# A nanobody against an invasion associated locus B family protein

The starting design was a nanobody that lay against its target, an invasion associated locus B family protein from Pseudomonadota, using CDR2, CDR3 and one face of its framework. All structures and binding outcomes here were predicted by computer, and none was measured.

Target sequence: MTMDIKKRTISIARNALPVLALAIGLNAATSAAQEVSLPGGANSLQEVHGDWVVTCAISGEGAQAAKSCSMSQEQQDGNSRQRIIAVEIQPSPEGDRATLVLPFGLSLAAGAKLQIDDGAPGQALSFRTCLPGGCIISTTFDEEMREALRSGAELKVHATADGGRETVFAISLRGFGGALNRTAELAG

Starting nanobody: QVQLQESGGGLVQAGGSLRLSCAASGQTFTIKSMGWFRQAPGKEREFVALIFEGDGDAYYADSVQGRFTISRDNAETTVYLQMNSLKPEDTAVYYCAASSSALAVLMRDYQYWGQGTQVTVSS

Here is the predicted structure of the unmutated complex.
């Protein structure tokens, strides 16, 4: 059975915020705080890098203005249009925080293992919880993992169905390096 | 089009408590989930707590589990974050966020964000 998996679901960032700032009762230091900005003075930005989407948005005003940037990929079932898997990554000096969203029906006790191309699979990662939108794994990619992802073609997520059958989800790394560099650059 | 307004932030000593409020206005009938995120200076924005329409199931980040409680006033589309046993590590700007999806999980799933309210926990 050939599933029509769409890797490019929406080019417009769903996290682009129409933030209407009401500066009621806020003690703003009125120094010229220009350190929080996006190219062209935009309040939000979405860029496509291969199969990855870089998204930034500015929230708040004045001294409370903050920029949040991430890169993400989502795959949907071609028939039901339901999310099969998604990944969202926030680069940081301490490592790249990643949130993976996997479908229901998996053995939570077995966790999931990450594999880049045909390399050695990593240790099993534990599920944090299941929300209405899927089951979550949170992890941080260290420098070694980051470099492997930059040079790889595919990130394979090995999970176990509740009935015991192994299930593999493939995440494209096409554009990963460019997306990672751009996300880190935009975050400042 | 939905607007979110946070209130209730401030300065508090470690071990103290604060209660944040987030009032939604505009086309609030489209909101299916709301939550709190926070961002400390020099850090990335992180998830704190979520609440969904319906049963009002609540979900928390590990770092706040047992100390923070999210709740909502169904009549007003207002969400609260009760923060107890505050630690200096909780110092951040707290942002209210809302999604039109009952399946929201990722930060990108939230379309509406408030201005933020500063919480400062002194040691």
């Amino acid at each position: 059975m050939t599933m029509d998996i769409k890797k490019r679901t929406i080019s417009i960032a769903r996290n682009a915020l129409p933030v209407l700032a009401l500066a009621i009762g806020l003690n703003a230091a009125t120094s010229a705080a220009q350190e929080v900005s996006l190219p062209g003075g935009a309040n939000s930005l979405q860029e496509v890098h291969g199969d990855w989407v870089v998204t930034c948005a500015i929230s708040g005003e004045g001294a409370q203005a903050a920029k949040s940037c991430s890169m993400s990929q989502e795959q949907q079932d071609g028939n039901s249009r339901q999310r099969i898997i998604a990944v969202e990554i926030q680069p940081s000096p301490e490592g790249d925080r990643a949130t993976l969203v996997l479908p229901f029906g998996l053995s939570l006790a077995a966790g999931a293992k990450l594999q880049i191309d045909d390399g050695a699979p990593g240790q099993a990662l534990s599920f944090r919880t299941c929300l209405p939108g899927g089951c979550i794994i949170s992890t941080t990619f260290d420098e070694e993992m980051r470099e492997a992802l930059r040079s790889g073609a595919e990130l394979k997520v090995h999970a176990t169905a509740d009935g015991g059958r192994e299930t593999v989800f493939a995440i494209s790394l096409r554009g990963f390096g460019g997306a990672l560099n751009r996300t880190a650059e935009l975050a400042g | 089009q939905v607007q979110l307004q946070e209130s209730g932030g401030g300065l508090v000593q470690a071990g103290g408590s604060l209660r944040l409020s987030c009032a939604a206005s505009g086309q609030t009938f489209t909101i299916k989930s709301m939550g709190w995120f926070r961002q400390a200076p020099g850090k990335e924005r992180e998830f704190v707590a979520l609440i969904f329409e319906g049963d009002g199931d609540a979900y928390y980040a590990d770092s706040v589990q047992g100390r923070f409680t999210i709740s909502r006033d169904n009549a007003e589309t207002t969400v609260y974050l009760q923060m107890n046993s505050l630690k200096p590590e909780d110092t951040a700007v707290y942002y209210c966020a809302a999604s039109s999806s009952a399946l929201a999980v990722l930060m990108r799933d939230y379309q509406y964000w408030g201005q933020g309210t500063q919480v400062t926990v002194s040691s």

Residues are numbered sequentially along each chain, not by an antibody scheme. CDR3 reached across the target strands bearing Ser72, Glu88 and Val101, while CDR2 rested on target Leu131 and Pro132. Framework residues Gln39, Arg45 and Tyr95 met the target between Ser59 and Ser68.

## Asp109Trp

Asp109 in CDR3 formed a salt bridge with Arg83 in a target loop. Replacing it with tryptophan sharply decreased predicted affinity, and the starting design was retained. The variant could not be placed reliably on the target. Loss of the charge pair, the bulk of the indole, or both may have been responsible.

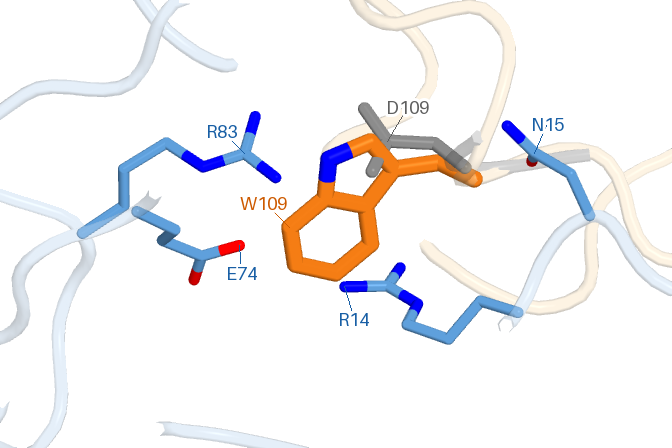
Asp109Trp laid onto the earlier pose, with the old side chain gray, the new one orange, and target residues including Glu74 and Arg83 blue. Only one of the repeated predictions is pictured each time, with dashes for its possible hydrogen bonds; some don't hold up in repeat predictions, and the text doesn't count them.

## Leu103Asp

Leu103 in CDR3 lay against target Pro132 and Gly133. With aspartate there, predicted affinity increased, making this the best design so far. Asp103 kept only the Gly133 contact. A polar group may have suited this loop better, although the contacts alone did not explain the gain.

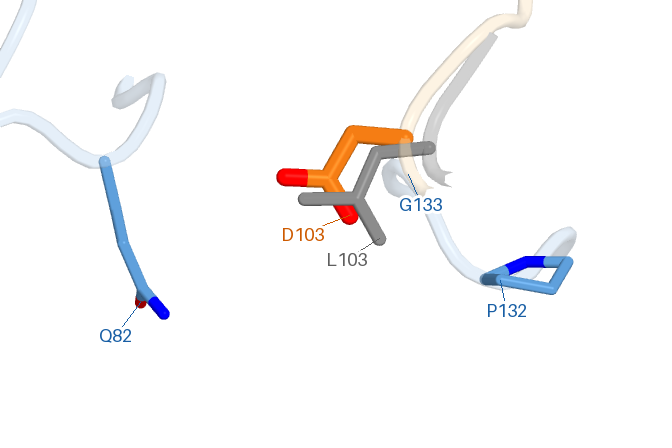
Leu103Asp beside target Gln82, Pro132 and Gly133.

## Leu106Gly

On the Asp103 background, glycine replaced CDR3 Leu106, which had nestled against target Glu88, Thr99 and Val101. Predicted affinity fell steeply, and leucine stayed. No dependable binding mode emerged, probably because glycine removed the packing against these strands and loosened the loop.

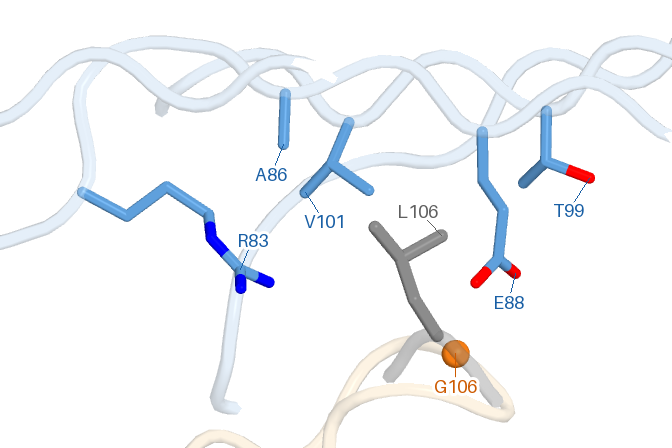
Leu106Gly overlaid on the earlier pose near target Glu88, Thr99 and Val101.

## Tyr59Leu

Tyr59 in CDR2, which rested on target Leu131 and Pro132, was changed to leucine. The mutation decreased predicted affinity and was dropped. Leu59 touched target Thr129 and Leu131 but not Pro132, and new framework contacts with target Ala66 did not compensate. Leucine seemed to give up the ring's packing without supplying anything equivalent.

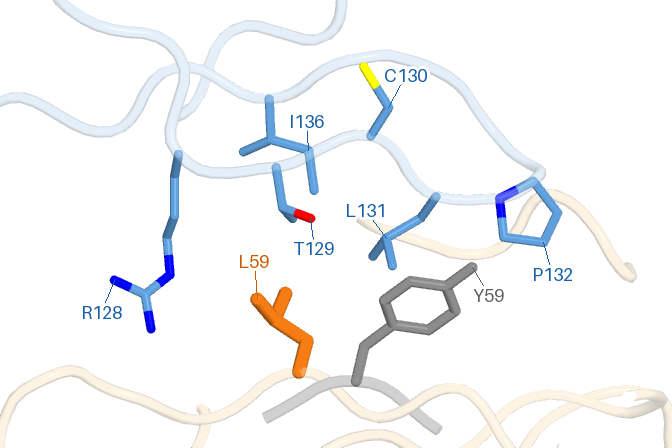
Tyr59Leu beside target Thr129, Leu131 and Pro132.

## Arg108Ala

Arg108 in CDR3 lay against target Ser72 and hydrogen-bonded to it, while its backbone bonded to target Glu88. Truncation to alanine left predicted affinity essentially unchanged, and arginine was kept. The Ser72 contacts vanished, the backbone bond survived, and binder Gln115 gained a hydrogen bond to target Glu61. The arginine side chain therefore appeared dispensable.

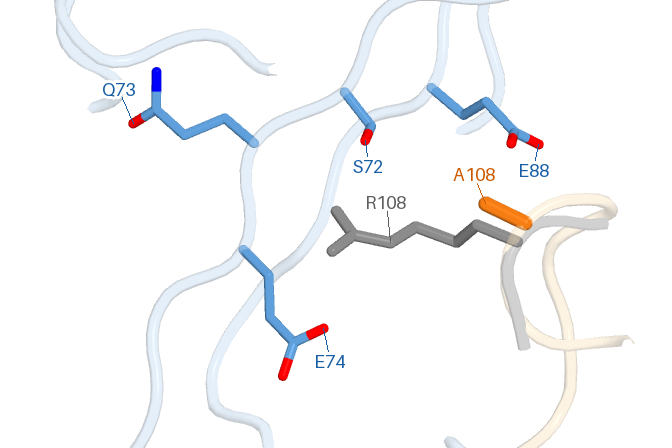
Arg108Ala near target Ser72, Glu74 and Glu88.

## Phe52Arg

Arginine replaced Phe52, a CDR2 residue whose ring met target Pro132. Predicted affinity decreased, so phenylalanine remained. Arg52 still reached the proline and binder Met107 gained contacts, but binder Arg108 now sat near target Arg83. Repulsion between those arginines, or a charged group's poorer match to proline, could explain the loss.

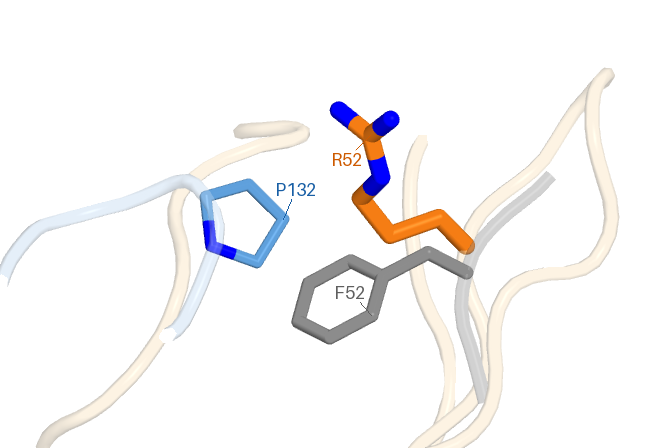
Phe52Arg beside target Pro132.

## Leu106Gln

Glutamine was substituted for CDR3 Leu106 over target Glu88, Thr99 and Val101. A large decrease in predicted affinity ruled it out. The modelled complex was too uncertain for contacts to be assigned. Since glutamine is close to leucine in size but polar, the site seemed to require hydrophobic character as well as volume.

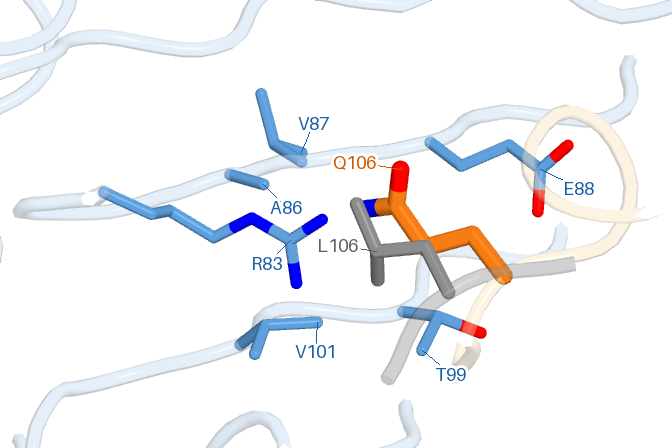
Leu106Gln near target Glu88, Thr99 and Val101.

## Tyr59Gln

CDR2 Tyr59, in contact with target Leu131 and Pro132, was next exchanged for glutamine. Predicted affinity decreased relative to the best design so far, which kept its tyrosine. Gln59 touched target Thr129 and Leu131 and hydrogen-bonded to the threonine. A neutral hydrogen bond apparently did not repay the loss of the ring.

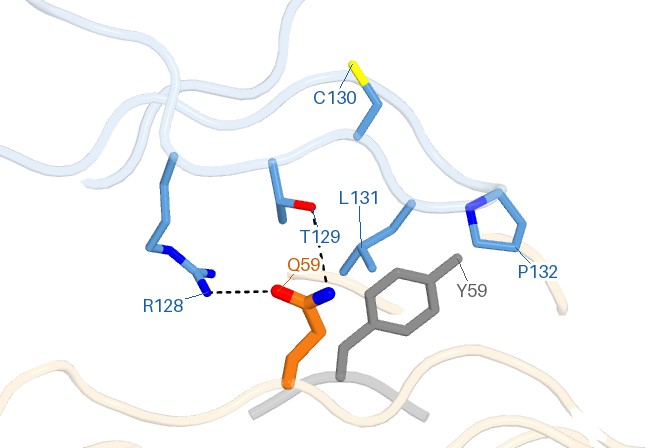
Tyr59Gln alongside target Thr129, Leu131 and Pro132.

## Phe52Leu

Leucine took the place of CDR2 Phe52 against target Pro132. This lowered predicted affinity and was not carried forward. The proline contact persisted, but binder Arg108 again approached target Arg83. Because leucine is neutral, charge at position 52 could not explain both losses; altered shape and the shift in CDR3 were plausible shared causes.

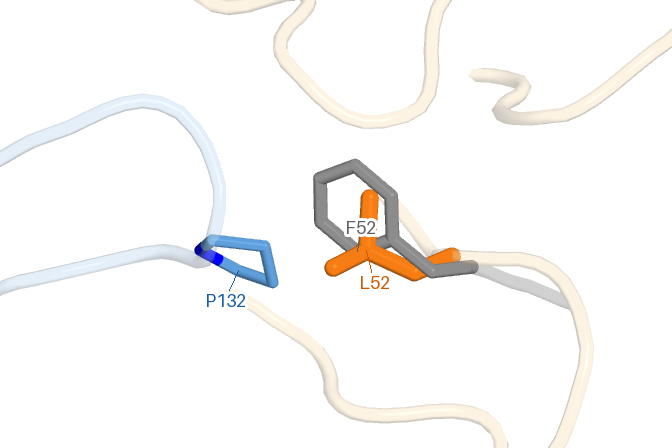
Phe52Leu next to target Pro132.

## Tyr59Asp

Aspartate replaced CDR2 Tyr59, removing the ring from target Leu131 and Pro132. Predicted affinity increased, and the design carrying Asp59 and Asp103 became the best so far. Asp59 formed a salt bridge with target Arg128 and touched Thr129 and Leu131, while binder Leu50 also gained contact with Leu131. Leucine and glutamine had reached the same threonine and leucine without benefit, so the charge pair was the likely advantage.

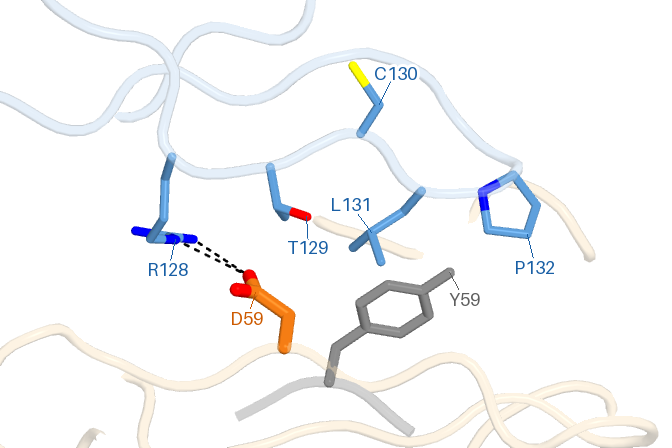
Tyr59Asp beside target Arg128, Thr129 and Leu131.

## Leu106His

In this new background, CDR3 Leu106 was mutated to histidine where it met target Glu88, Thr99 and Val101. Predicted affinity decreased greatly, and leucine was retained. Once more the nanobody had no well-defined placement. A flat, polar imidazole was presumably a poor substitute for a branched hydrocarbon.

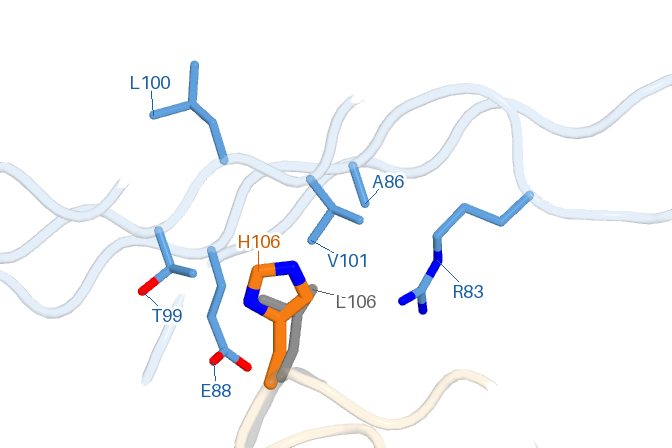
Leu106His superimposed on the earlier pose near target Glu88, Thr99 and Val101.

## Asp59Trp

Asp59 in CDR2, paired with target Arg128 and touching Thr129 and Leu131, was changed to tryptophan. The result was a decrease in predicted affinity, so aspartate stayed. Trp59 preserved the packing but lost the salt bridge, and binder Leu50 parted from Leu131. Binder Asp62 paired with Arg128 instead, and the Tyr60 backbone bonded to it, suggesting that the placement of the charge pair or the packing around it mattered.

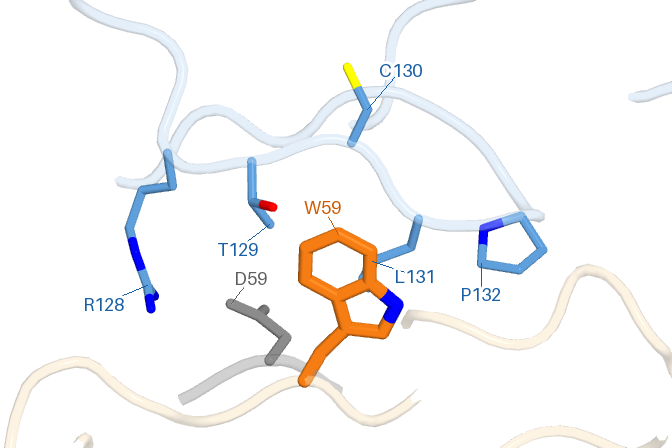
Asp59Trp near target Arg128, Thr129 and Leu131.

## Phe52Val and Val105Ile

Two mutations were made together. Phe52 in CDR2, by now touching target Leu131 and Pro132, became valine, and Val105 in CDR3, touching target Val101, Gly133 and Ile136, became isoleucine. Predicted affinity increased, and both entered the best design so far.

Ile105 kept those contacts and added target Leu131 and Gly134, whereas Val52 touched only Pro132. Binder Asp59 and Tyr60 gained contacts with target Arg128, although binder Asp103 lost a backbone hydrogen bond to target Arg83. Fuller hydrophobic packing may have helped, but neither mutation was tested alone, so neither could be given the credit.

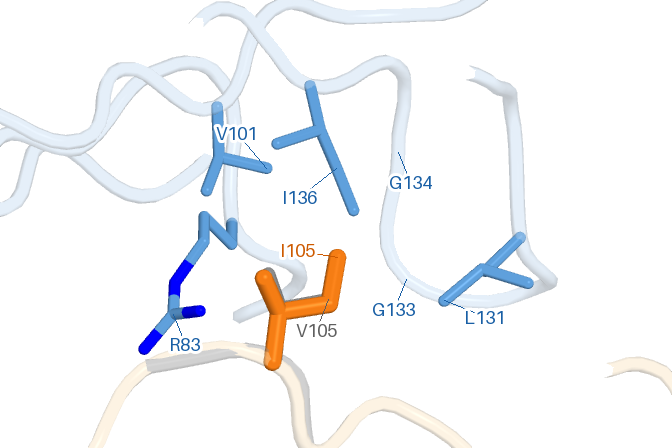
Val105Ile among target Val101, Leu131, Gly133, Gly134 and Ile136.

## Val52Arg

The new CDR2 valine, resting on target Pro132, was replaced by arginine. Predicted affinity dropped sharply, and valine was kept. Arg52 still met the proline, but binder Leu50 and Asp59 lost packing against target Leu131 and Arg128, respectively. Binder Arg108 gained a salt bridge to target Glu74 yet again neared Arg83. The long, charged side chain seemed to unsettle the wider interface.

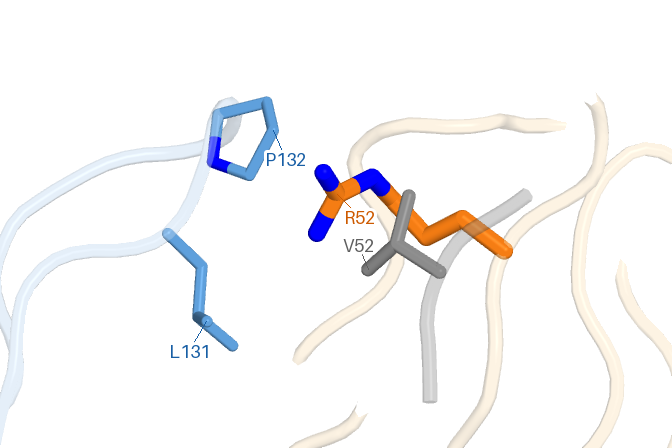
Val52Arg beside target Leu131 and Pro132.

## Ala102Leu

Ala102 in CDR3 only grazed target Pro132 and Gly133. Enlarging it to leucine made no appreciable difference to predicted affinity, and alanine remained. Leu102 was just as marginal a contact, suggesting that the added bulk lay outside the interface.

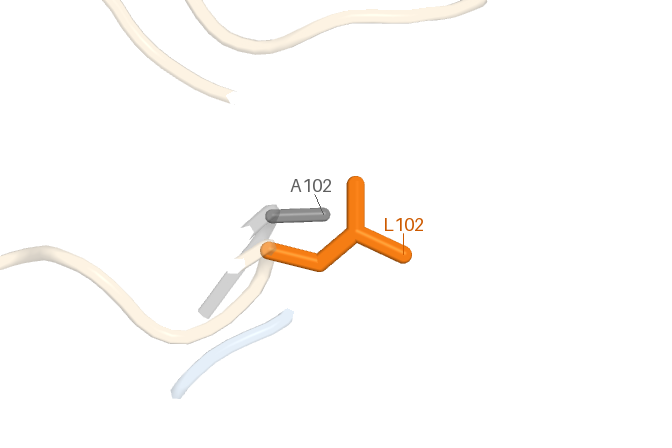
Ala102Leu, with no target residue close enough to be drawn.

## The resulting design and the target's preferences

The best design overall combined Phe52Val, Tyr59Asp, Leu103Asp and Val105Ile. Its predicted affinity was far above that of the starting nanobody, and its interface was modelled with confidence.

Final nanobody: QVQLQESGGGLVQAGGSLRLSCAASGQTFTIKSMGWFRQAPGKEREFVALIVEGDGDADYADSVQGRFTISRDNAETTVYLQMNSLKPEDTAVYYCAASSSADAILMRDYQYWGQGTQVTVSS

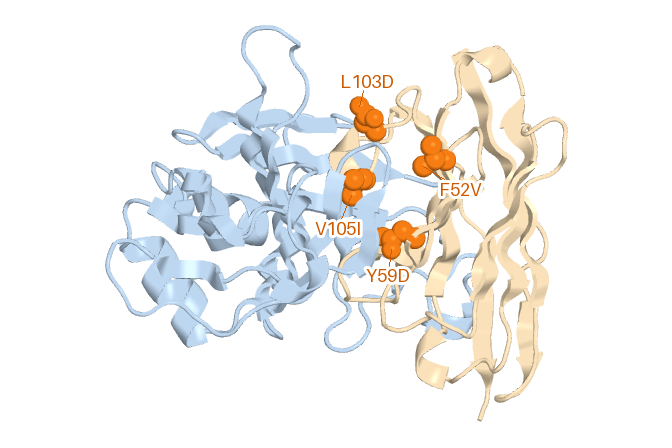
The final complex, with the target pale blue, the binder pale orange and the mutated side chains shown as orange spheres.

The predictions favored an aliphatic core in CDR3, with Leu106 against target Glu88, Thr99 and Val101, and Ile105, introduced together with Val52, against the patch around target Leu131. Around this core they favored aspartates: Asp59 opposite target Arg128, Asp109 opposite target Arg83, and Asp103 beside target Gly133. Backbone bonds from binder residues 107 and 108 to target Glu88 persisted, as did contacts from the untested framework residues Gln39, Arg45 and Tyr95.

Binder positions 102 and 108 each tolerated the one substitution tried. The predictions argued against glycine or polar residues at 106, tryptophan at 109, arginine or leucine at 52, and neutral replacements for the aspartate at 59.